User: Which surface of SsrA-binding protein does this 92-residue minibinder cover?

Target: MSILNRKARFRYDFIEYYIAGIQLFGTEVKSIRQNKANIMESFCQMKHGELYSINMYIAEYKFGTNWNHSSRRERKLLLKKKELMKINKKLKNTGLTLIPIELFFNDKGYIKMKIALAKGKKIYDKRESLRKKDFLREVKRSLKFKNRI

Starting binder: EDPGERVLKLIEANEEYRKAFLRGFKKFAEKIKDKNPDLYKLMMFMYRTLKEVEKESVQKFKDFVSLSMFILLSIIEDEKVADELFAYVLGQ

In silico complex, binder last:
């Protein structure tokens, strides 16, 4: 069982992959087992030499007793020191980002996250840019209508 | 398997699939027309552009499919609806 980032492939070209551990609460593990998590709006950020998943959603566990986790809390990712140094150096490059791709259970039953060093896709020519502008204009109209306050 | 990776891979390799993608994309739009006419309208606008760029080059088609799918998957909040979109464009 795994939870996929289904839209990232359409926005980014993936350059390099890493498998990270993730610090989770027991209530979060339980919710993930029920497939109640979403990584499509999440990204990774380096903070003081450590890597974190930002904005990853894990539903509160409905059978939690007195305590439950915050659904979108920041979560520390666990990587080897050499991997963290390599990622930090590469993220200084313009246009690179680190995107969660998959949340899964490994062979030992631990939850791991596949992350990708990624570069945003480029527009191929000038005429496609004009068509892209038309798409974005229509999207804005649709969202403004749907999301009217 | 990542369905987005599968879509892009098939587009690159297979002319028949590029046409099947277009048919599936349109069929999904028609299926959701009554429940989400705004999304239908957007998808039909996307469909018209996708038809034109498919005739022009594989790379242009791939680029506009990527843009269209990214936007749609950002708008579609219901995971079951997103699963249906993938089922239609993958011919499943």
């Amino acid at each position: 069982m795994s939870i996929l980032n289904r839209k990232a492939r359409f926005r980014y070209d993936f350059i390099e992959y890493y498998i990270a551990g993730i610090q989770l609460f027991g209530t979060e593990v339980k919710s993930i087992r029920q497939n109640k998590a979403n990584i499509m709006e999440s990204f990774c950020q380096m903070k003081h030499g450590e890597l974190y998943s930002i904005n990853m959603y894990i539903a509160e566990y409905k059978f939690g007793t007195n305590w439950n986790h915050s659904s979108r809390r920041e979560r520390k990712l666990l990587l080897k020191k050499k991997e963290l140094m390599k990622i930090n150096k590469k993220l200084k490059n313009t246009g690179l980002t680190l995107i969660p791709i998959e949340l899964f259970f490994n062979d030992k039953g631990y939850i791991k996250m596949k992350i990708a060093l990624a570069k945003g896709k480029k527009i191929y020519d000038k005429r496609e840019s004009l068509r892209k502008k038309d798409f974005l204009r229509e999207v804005k109209r649709s969202l403004k209508f749907k999301n009217r306050i | 398997e990542d369905p987005g990776e599968r879509v892009l891979k098939l587009i690159e390799a297979n002319e028949e699939y590029r046409k099947a993608f277009l048919r599936g994309f349109k069929k999904f739009a028609e299926k959701i027309k009554d429940k989400n006419p705004d999304l239908y309208k957007l998808m039909m606008f996307m469909y018209r552009t996708l038809k034109e760029v498919e005739k022009e080059s594989v790379q242009k088609f791939k680029d506009f499919v990527s843009l269209s799918m990214f936007i749609l998957l950002s708008i579609i909040e219901d995971e079951k609806v997103a699963d249906e979109l993938f089922a239609y464009v993958l011919g499943q």

Reply: It covers two patches. One is near the target's N-terminus, from Arg6 to Arg11, with Phe10 among basic residues. The other is a helical stretch where the target's Phe135 and Val139 lie among charged side chains. All structures and binding outcomes here are computed, not measured. Each mutant alters the template, meaning the best binder so far.

User: Would D38N with L67A be a gain or a loss for binding?

Reply: Neither, by prediction, so the template stays. In helix 4, Leu67 rests against target Lys132 and Phe135, while the smaller Ala67 only grazes its neighbors. In helix 3, Asp38 skims target Ser142, whereas Asn38 lies against target Phe145. New contacts, including binder Met46 with target Val139, may offset the lost bulk.

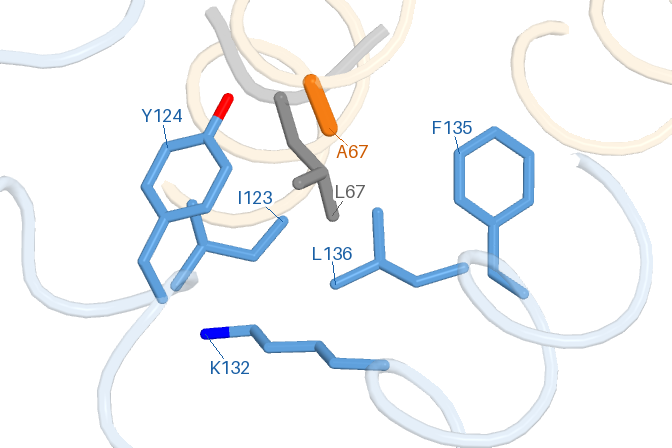
L67A near target Tyr124, Lys132 and Phe135, with the old side chain gray, the new one orange and target residues blue. Each close-up shows one of several predicted models, with close polar atoms joined by dashes; the description keeps to bonds found in a majority of the models.

User: Are M69Y and L73F expected to increase affinity?

Reply: No, a large decrease is expected. Met69 and Leu73 in helix 4 both lean on target Phe10, and Leu73 also meets target Lys7. The mutant cannot be placed reliably on the target. Two added rings may crowd this patch, but neither can be blamed alone.

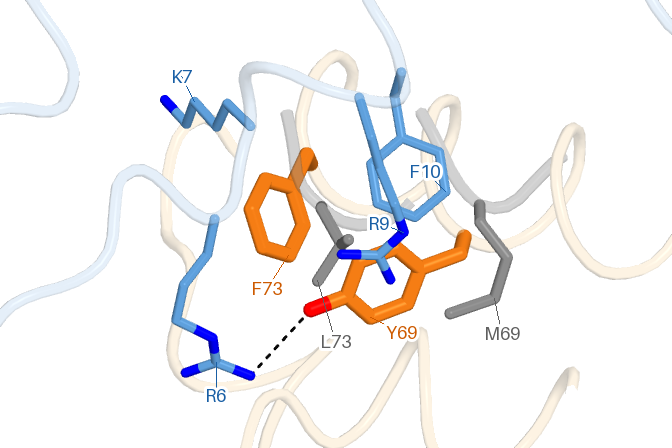
M69Y and L73F beside target Lys7 and Phe10.

User: How do T49V and S66Q change affinity?

Reply: They probably lower it. Val49 in helix 3 touches target Phe135 as threonine did. Gln66 in helix 4 keeps serine's contacts with target Phe10 and Lys121 and adds a hydrogen bond to that lysine. However, binder Phe86 leaves target Arg6, which may outweigh the new bond.

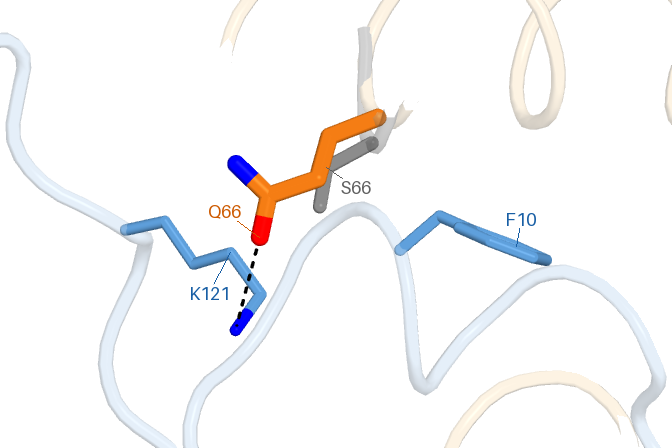
S66Q with target Phe10 and Lys121.

User: What do D38E and E52D do to the strength of the complex?

Reply: Nothing notable is predicted, and neither is kept. Asp38 and Glu52 in helix 3 only brush target Ser142 and Arg131, respectively, and their replacements find no lasting partner. Both mutations preserve charge where there is little contact to lose.

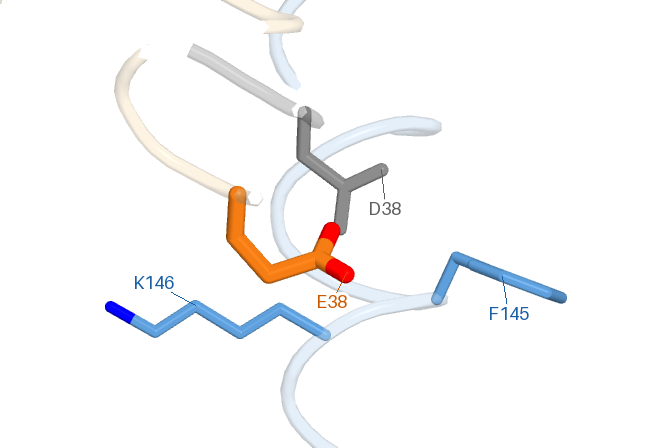
D38E near target Phe145 and Lys146.

User: Does the D2N, P3R, L67R mutant enhance binding?

Reply: No, predicted binding falls sharply, and no dependable pose emerges. In the template, Asp2 in the opening loop forms a salt bridge with target Arg9, Pro3 grazes target Leu4, and Leu67 sits against target Lys132 and Phe135. Removing an acid and adding two arginines plausibly suits this basic surface poorly.

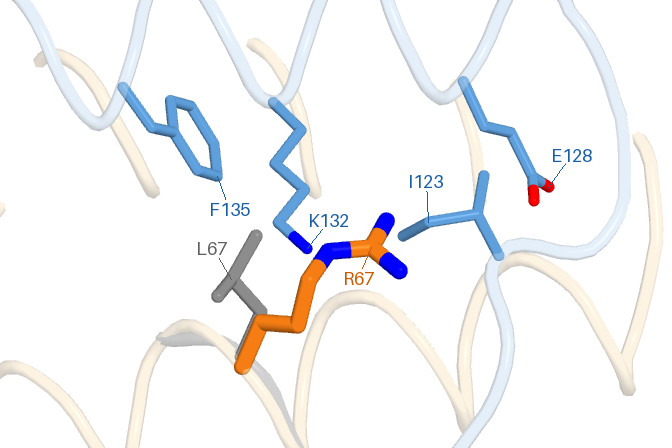
L67R, laid onto the template's pose, near target Lys132 and Phe135.

User: Say whether K60R, F70Y and S74T together raise binding.

Reply: They do, by a large predicted margin, and this mutant becomes the template. All three lie in helix 4. Tyr70 retains phenylalanine's contacts with target Lys7 and Arg11, and Thr74 retains serine's hydrogen bond to target Lys7. Arg60 loses lysine's contact with target Glu128. Elsewhere, binder Asp63 and Leu67 gain target Ile123 and Tyr124, respectively. The helix may seat better, though no single mutation can take the credit.

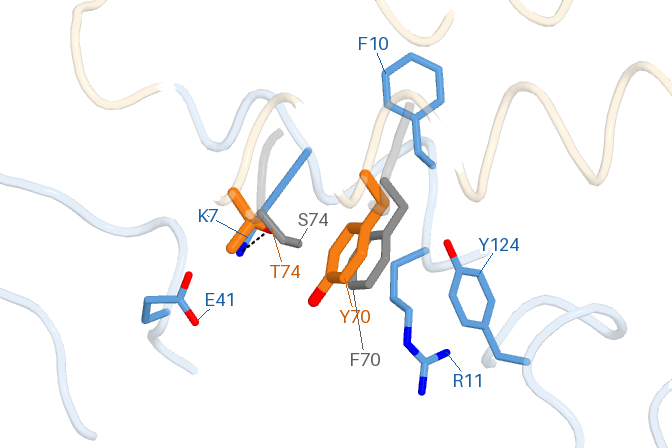
F70Y and S74T near target Lys7, Phe10 and Arg11.

User: Would M46R, D63K and S68A be a gain or a loss?

Reply: A large predicted loss. In helix 3, Arg46 trades methionine's contact with target Phe135 for a salt bridge to target Glu138. In helix 4, Lys63 only skims target Ile123, where aspartate sat closely, and Ala68 loses serine's faint touch on target Phe135. The binder shifts, pulling its Phe45 and Thr49 off target Phe135 and its Leu42 off target Val139. One salt bridge seems a poor exchange for that nonpolar cover.

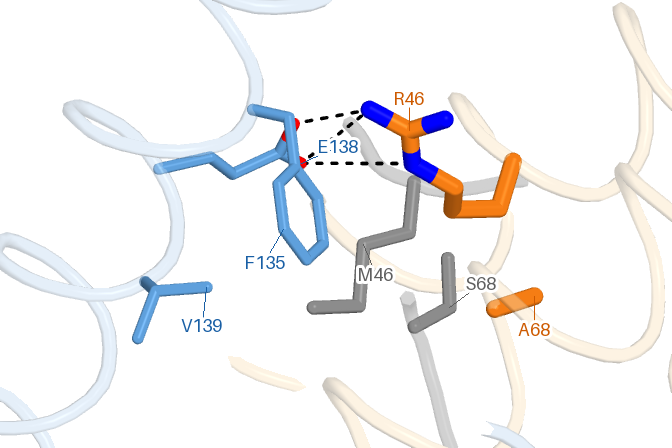
M46R and S68A around target Phe135, Glu138 and Val139.

User: Is E5Y with F45V expected to increase affinity?

Reply: No, a decrease is expected. Tyr5 in helix 1 still lies against target Arg9 but lacks glutamate's salt bridge. Val45 in helix 3 keeps target Glu138 but cannot reach target Phe135 as phenylalanine did. Either loss could matter, and new salt bridges from binder Glu52 and Asp63 apparently fail to compensate.

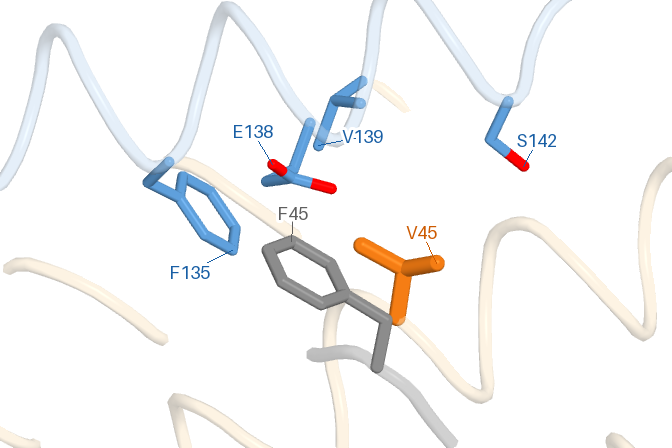
F45V beside target Phe135 and Glu138.

User: How do E5Q and E52V change affinity?

Reply: They probably leave it unchanged, so the template stands. Gln5 stays against target Arg9, replacing the salt bridge with a hydrogen bond. Val52, like glutamate, scarcely reaches target Arg131, while binder Val53 now rests on it. A charge at binder position 5 therefore seems dispensable, at least here.

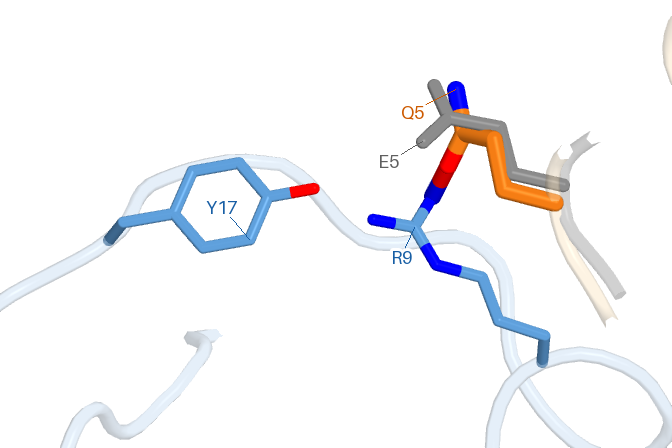
E5Q with target Arg9 and Tyr17.

User: What do E5H and F64Y do to the strength of the complex?

Reply: They weaken it greatly in the prediction. His5 touches target Arg9 without the salt bridge. In helix 4, Phe64 lies against target Arg131, Lys132 and Phe135; Tyr64 keeps the arginine and phenylalanine contacts and hydrogen-bonds to target Glu128 and the Lys132 backbone. Meanwhile binder Asp63 and Leu67 lose target Ile123 and Tyr124, binder Glu79 loses its backbone hydrogen bond to target Arg6, and binder Glu56 nears the like-charged target Glu128. Accommodating the hydroxyl may unsettle the fit, though His5 could contribute.

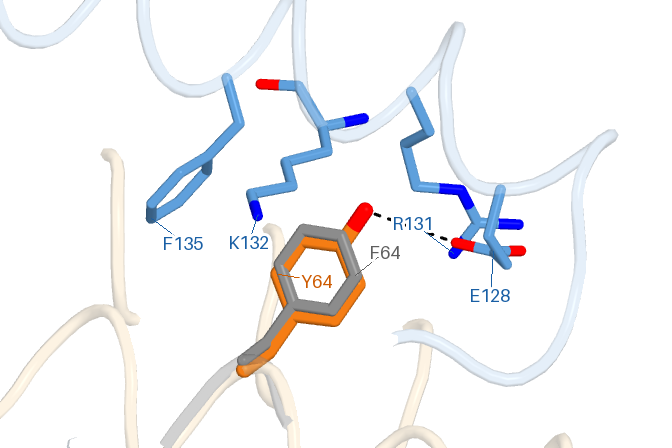
F64Y among target Glu128, Arg131, Lys132 and Phe135.

User: Does the G4W, V7F mutant enhance binding?

Reply: No, modelled binding drops steeply. In helix 1, Gly4 hardly touches target Arg9 and Phe10, whereas Trp4 presses against both. Phe7 loses valine's slight contact with target Phe10. Binder Glu5 also comes away from target Arg9, and binder Leu8 from target Phe10, suggesting that the added bulk props the helix off the surface.

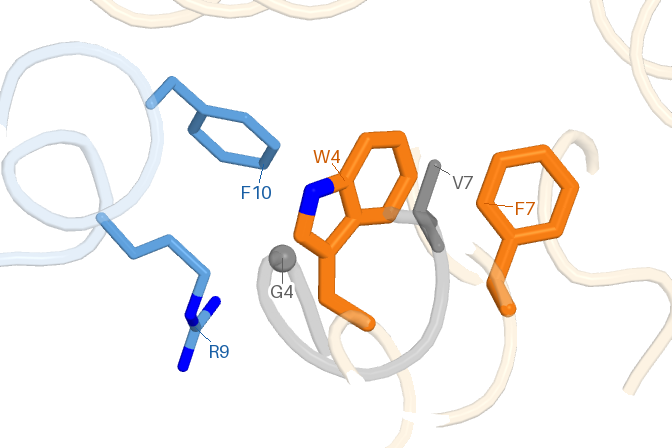
G4W and V7F near target Arg9 and Phe10, with the old binder laid onto the new pose.

User: Say whether L73F with E79D raises binding.

Reply: It doesn't; predicted binding is much lower. Phe73 keeps leucine's contacts with target Lys7 and Phe10 and adds target Arg6. In helix 5, Asp79 replaces glutamate's backbone hydrogen bond to target Arg6 with a salt bridge. Yet binder Asp63 and Leu67 lose target Ile123 and Tyr124. Both mutants carrying L73F fare badly, which casts suspicion on the ring without isolating it.

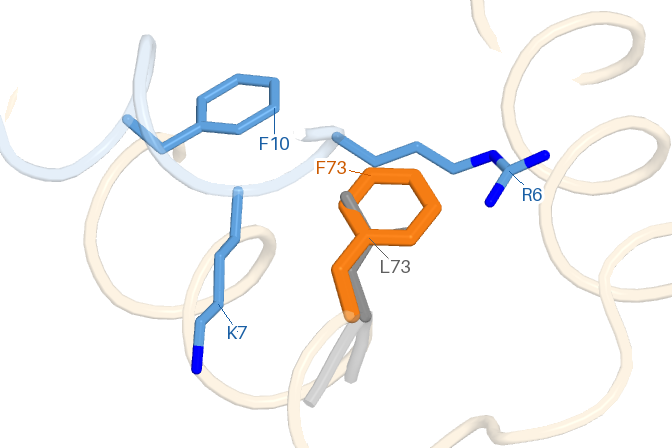
L73F beside target Arg6, Lys7 and Phe10.

User: Would E1S with R60E be a gain or a loss?

Reply: A predicted gain, and this mutant is the new template. At the binder's tip, Glu1 has no stable partner and Ser1 merely brushes target Leu4. Arg60 also lacks a partner, but Glu60 forms a salt bridge with target Arg131, against which binder Val53 now settles. Matching that positive charge is the likelier explanation, though the two mutations come together.

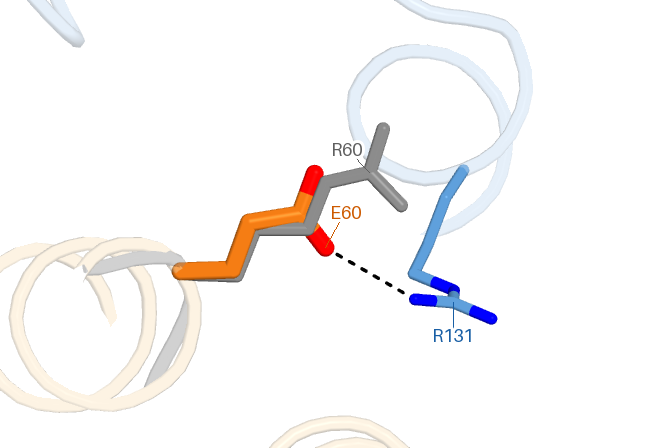
R60E with target Arg131.

User: Are L39N and F45Y expected to increase affinity?

Reply: No change is expected, so neither carries forward. In helix 3, Leu39 has no regular contact, while Asn39 hydrogen-bonds to target Lys146. Tyr45 meets target Phe135 and Glu138 just as phenylalanine does, suggesting that either ring serves.

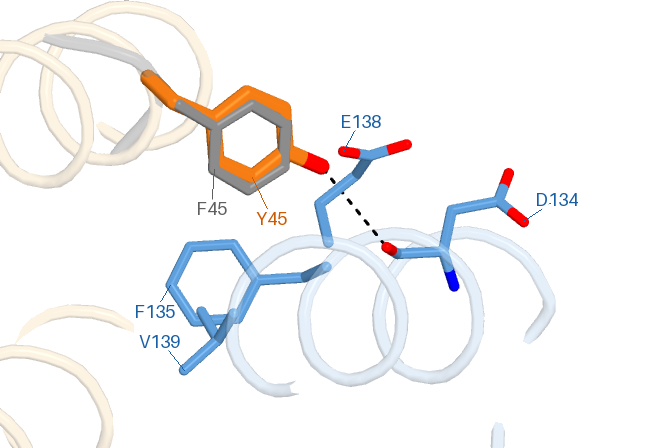
F45Y beside target Phe135 and Glu138.

User: How do L39M and I75Q change affinity?

Reply: They probably leave it as it is, and the template stays. Met39 makes only glancing contact with target Lys146, where leucine made none. In helix 4, Ile75 touches target Leu143 and Ile149, but Gln75 keeps only the leucine. Binder Leu67 also loses target Leu136. These contacts appear to tolerate some loss.

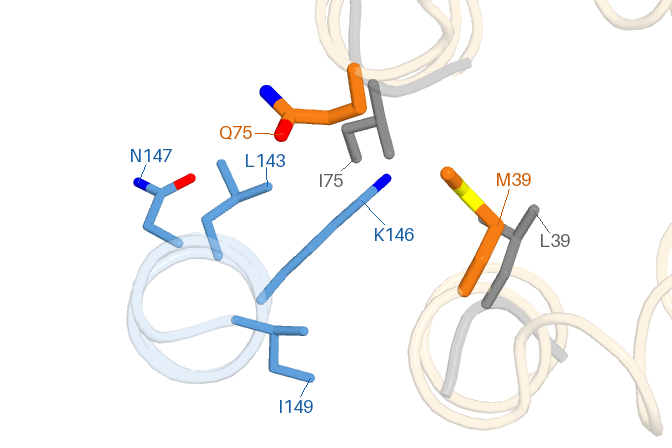
L39M and I75Q near target Leu143, Lys146 and Ile149.

User: Which design is best overall, and what does this target want?

Reply: The best carries E1S, K60E, F70Y and S74T relative to the start. It is predicted to bind far better, with a confidently modelled interface.

Final binder: SDPGERVLKLIEANEEYRKAFLRGFKKFAEKIKDKNPDLYKLMMFMYRTLKEVEKESVQEFKDFVSLSMYILLTIIEDEKVADELFAYVLGQ

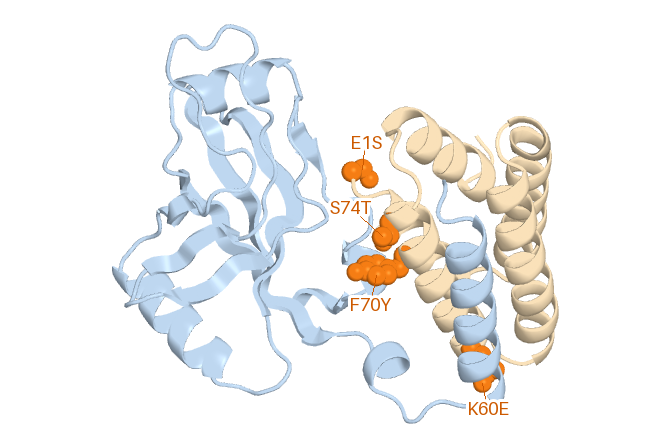
The whole final complex, target pale blue and binder pale orange, with side chains that differ from the start as orange spheres.

The predictions favor largely nonpolar cover over both target phenylalanines. Binder Leu8, Met69, Leu73 and Phe86 surround target Phe10. An aromatic residue at binder position 45 joins Met46, Thr49, Phe64 and Leu67 around target Phe135, while binder Leu42 and Ile71 cover target Val139.

Around these patches, they favor acidic or polar partners for the target's basic residues: binder Glu56 and Glu60 for target Arg131, binder Asp2 and Glu5 or Gln5 for target Arg9, and binder Asp83 for target Arg6. Binder Tyr70 and Thr74 belong together against target Lys7, and binder positions 38, 39, 52 and 75 look more forgiving.

Judging from combined mutations, the changes to avoid are extra aromatic bulk near target Phe10, arginine at binder positions 46 or 67, valine at 45 and tyrosine at 64. An added hydrogen bond or salt bridge tends not to improve predicted binding when existing packing is lost with it.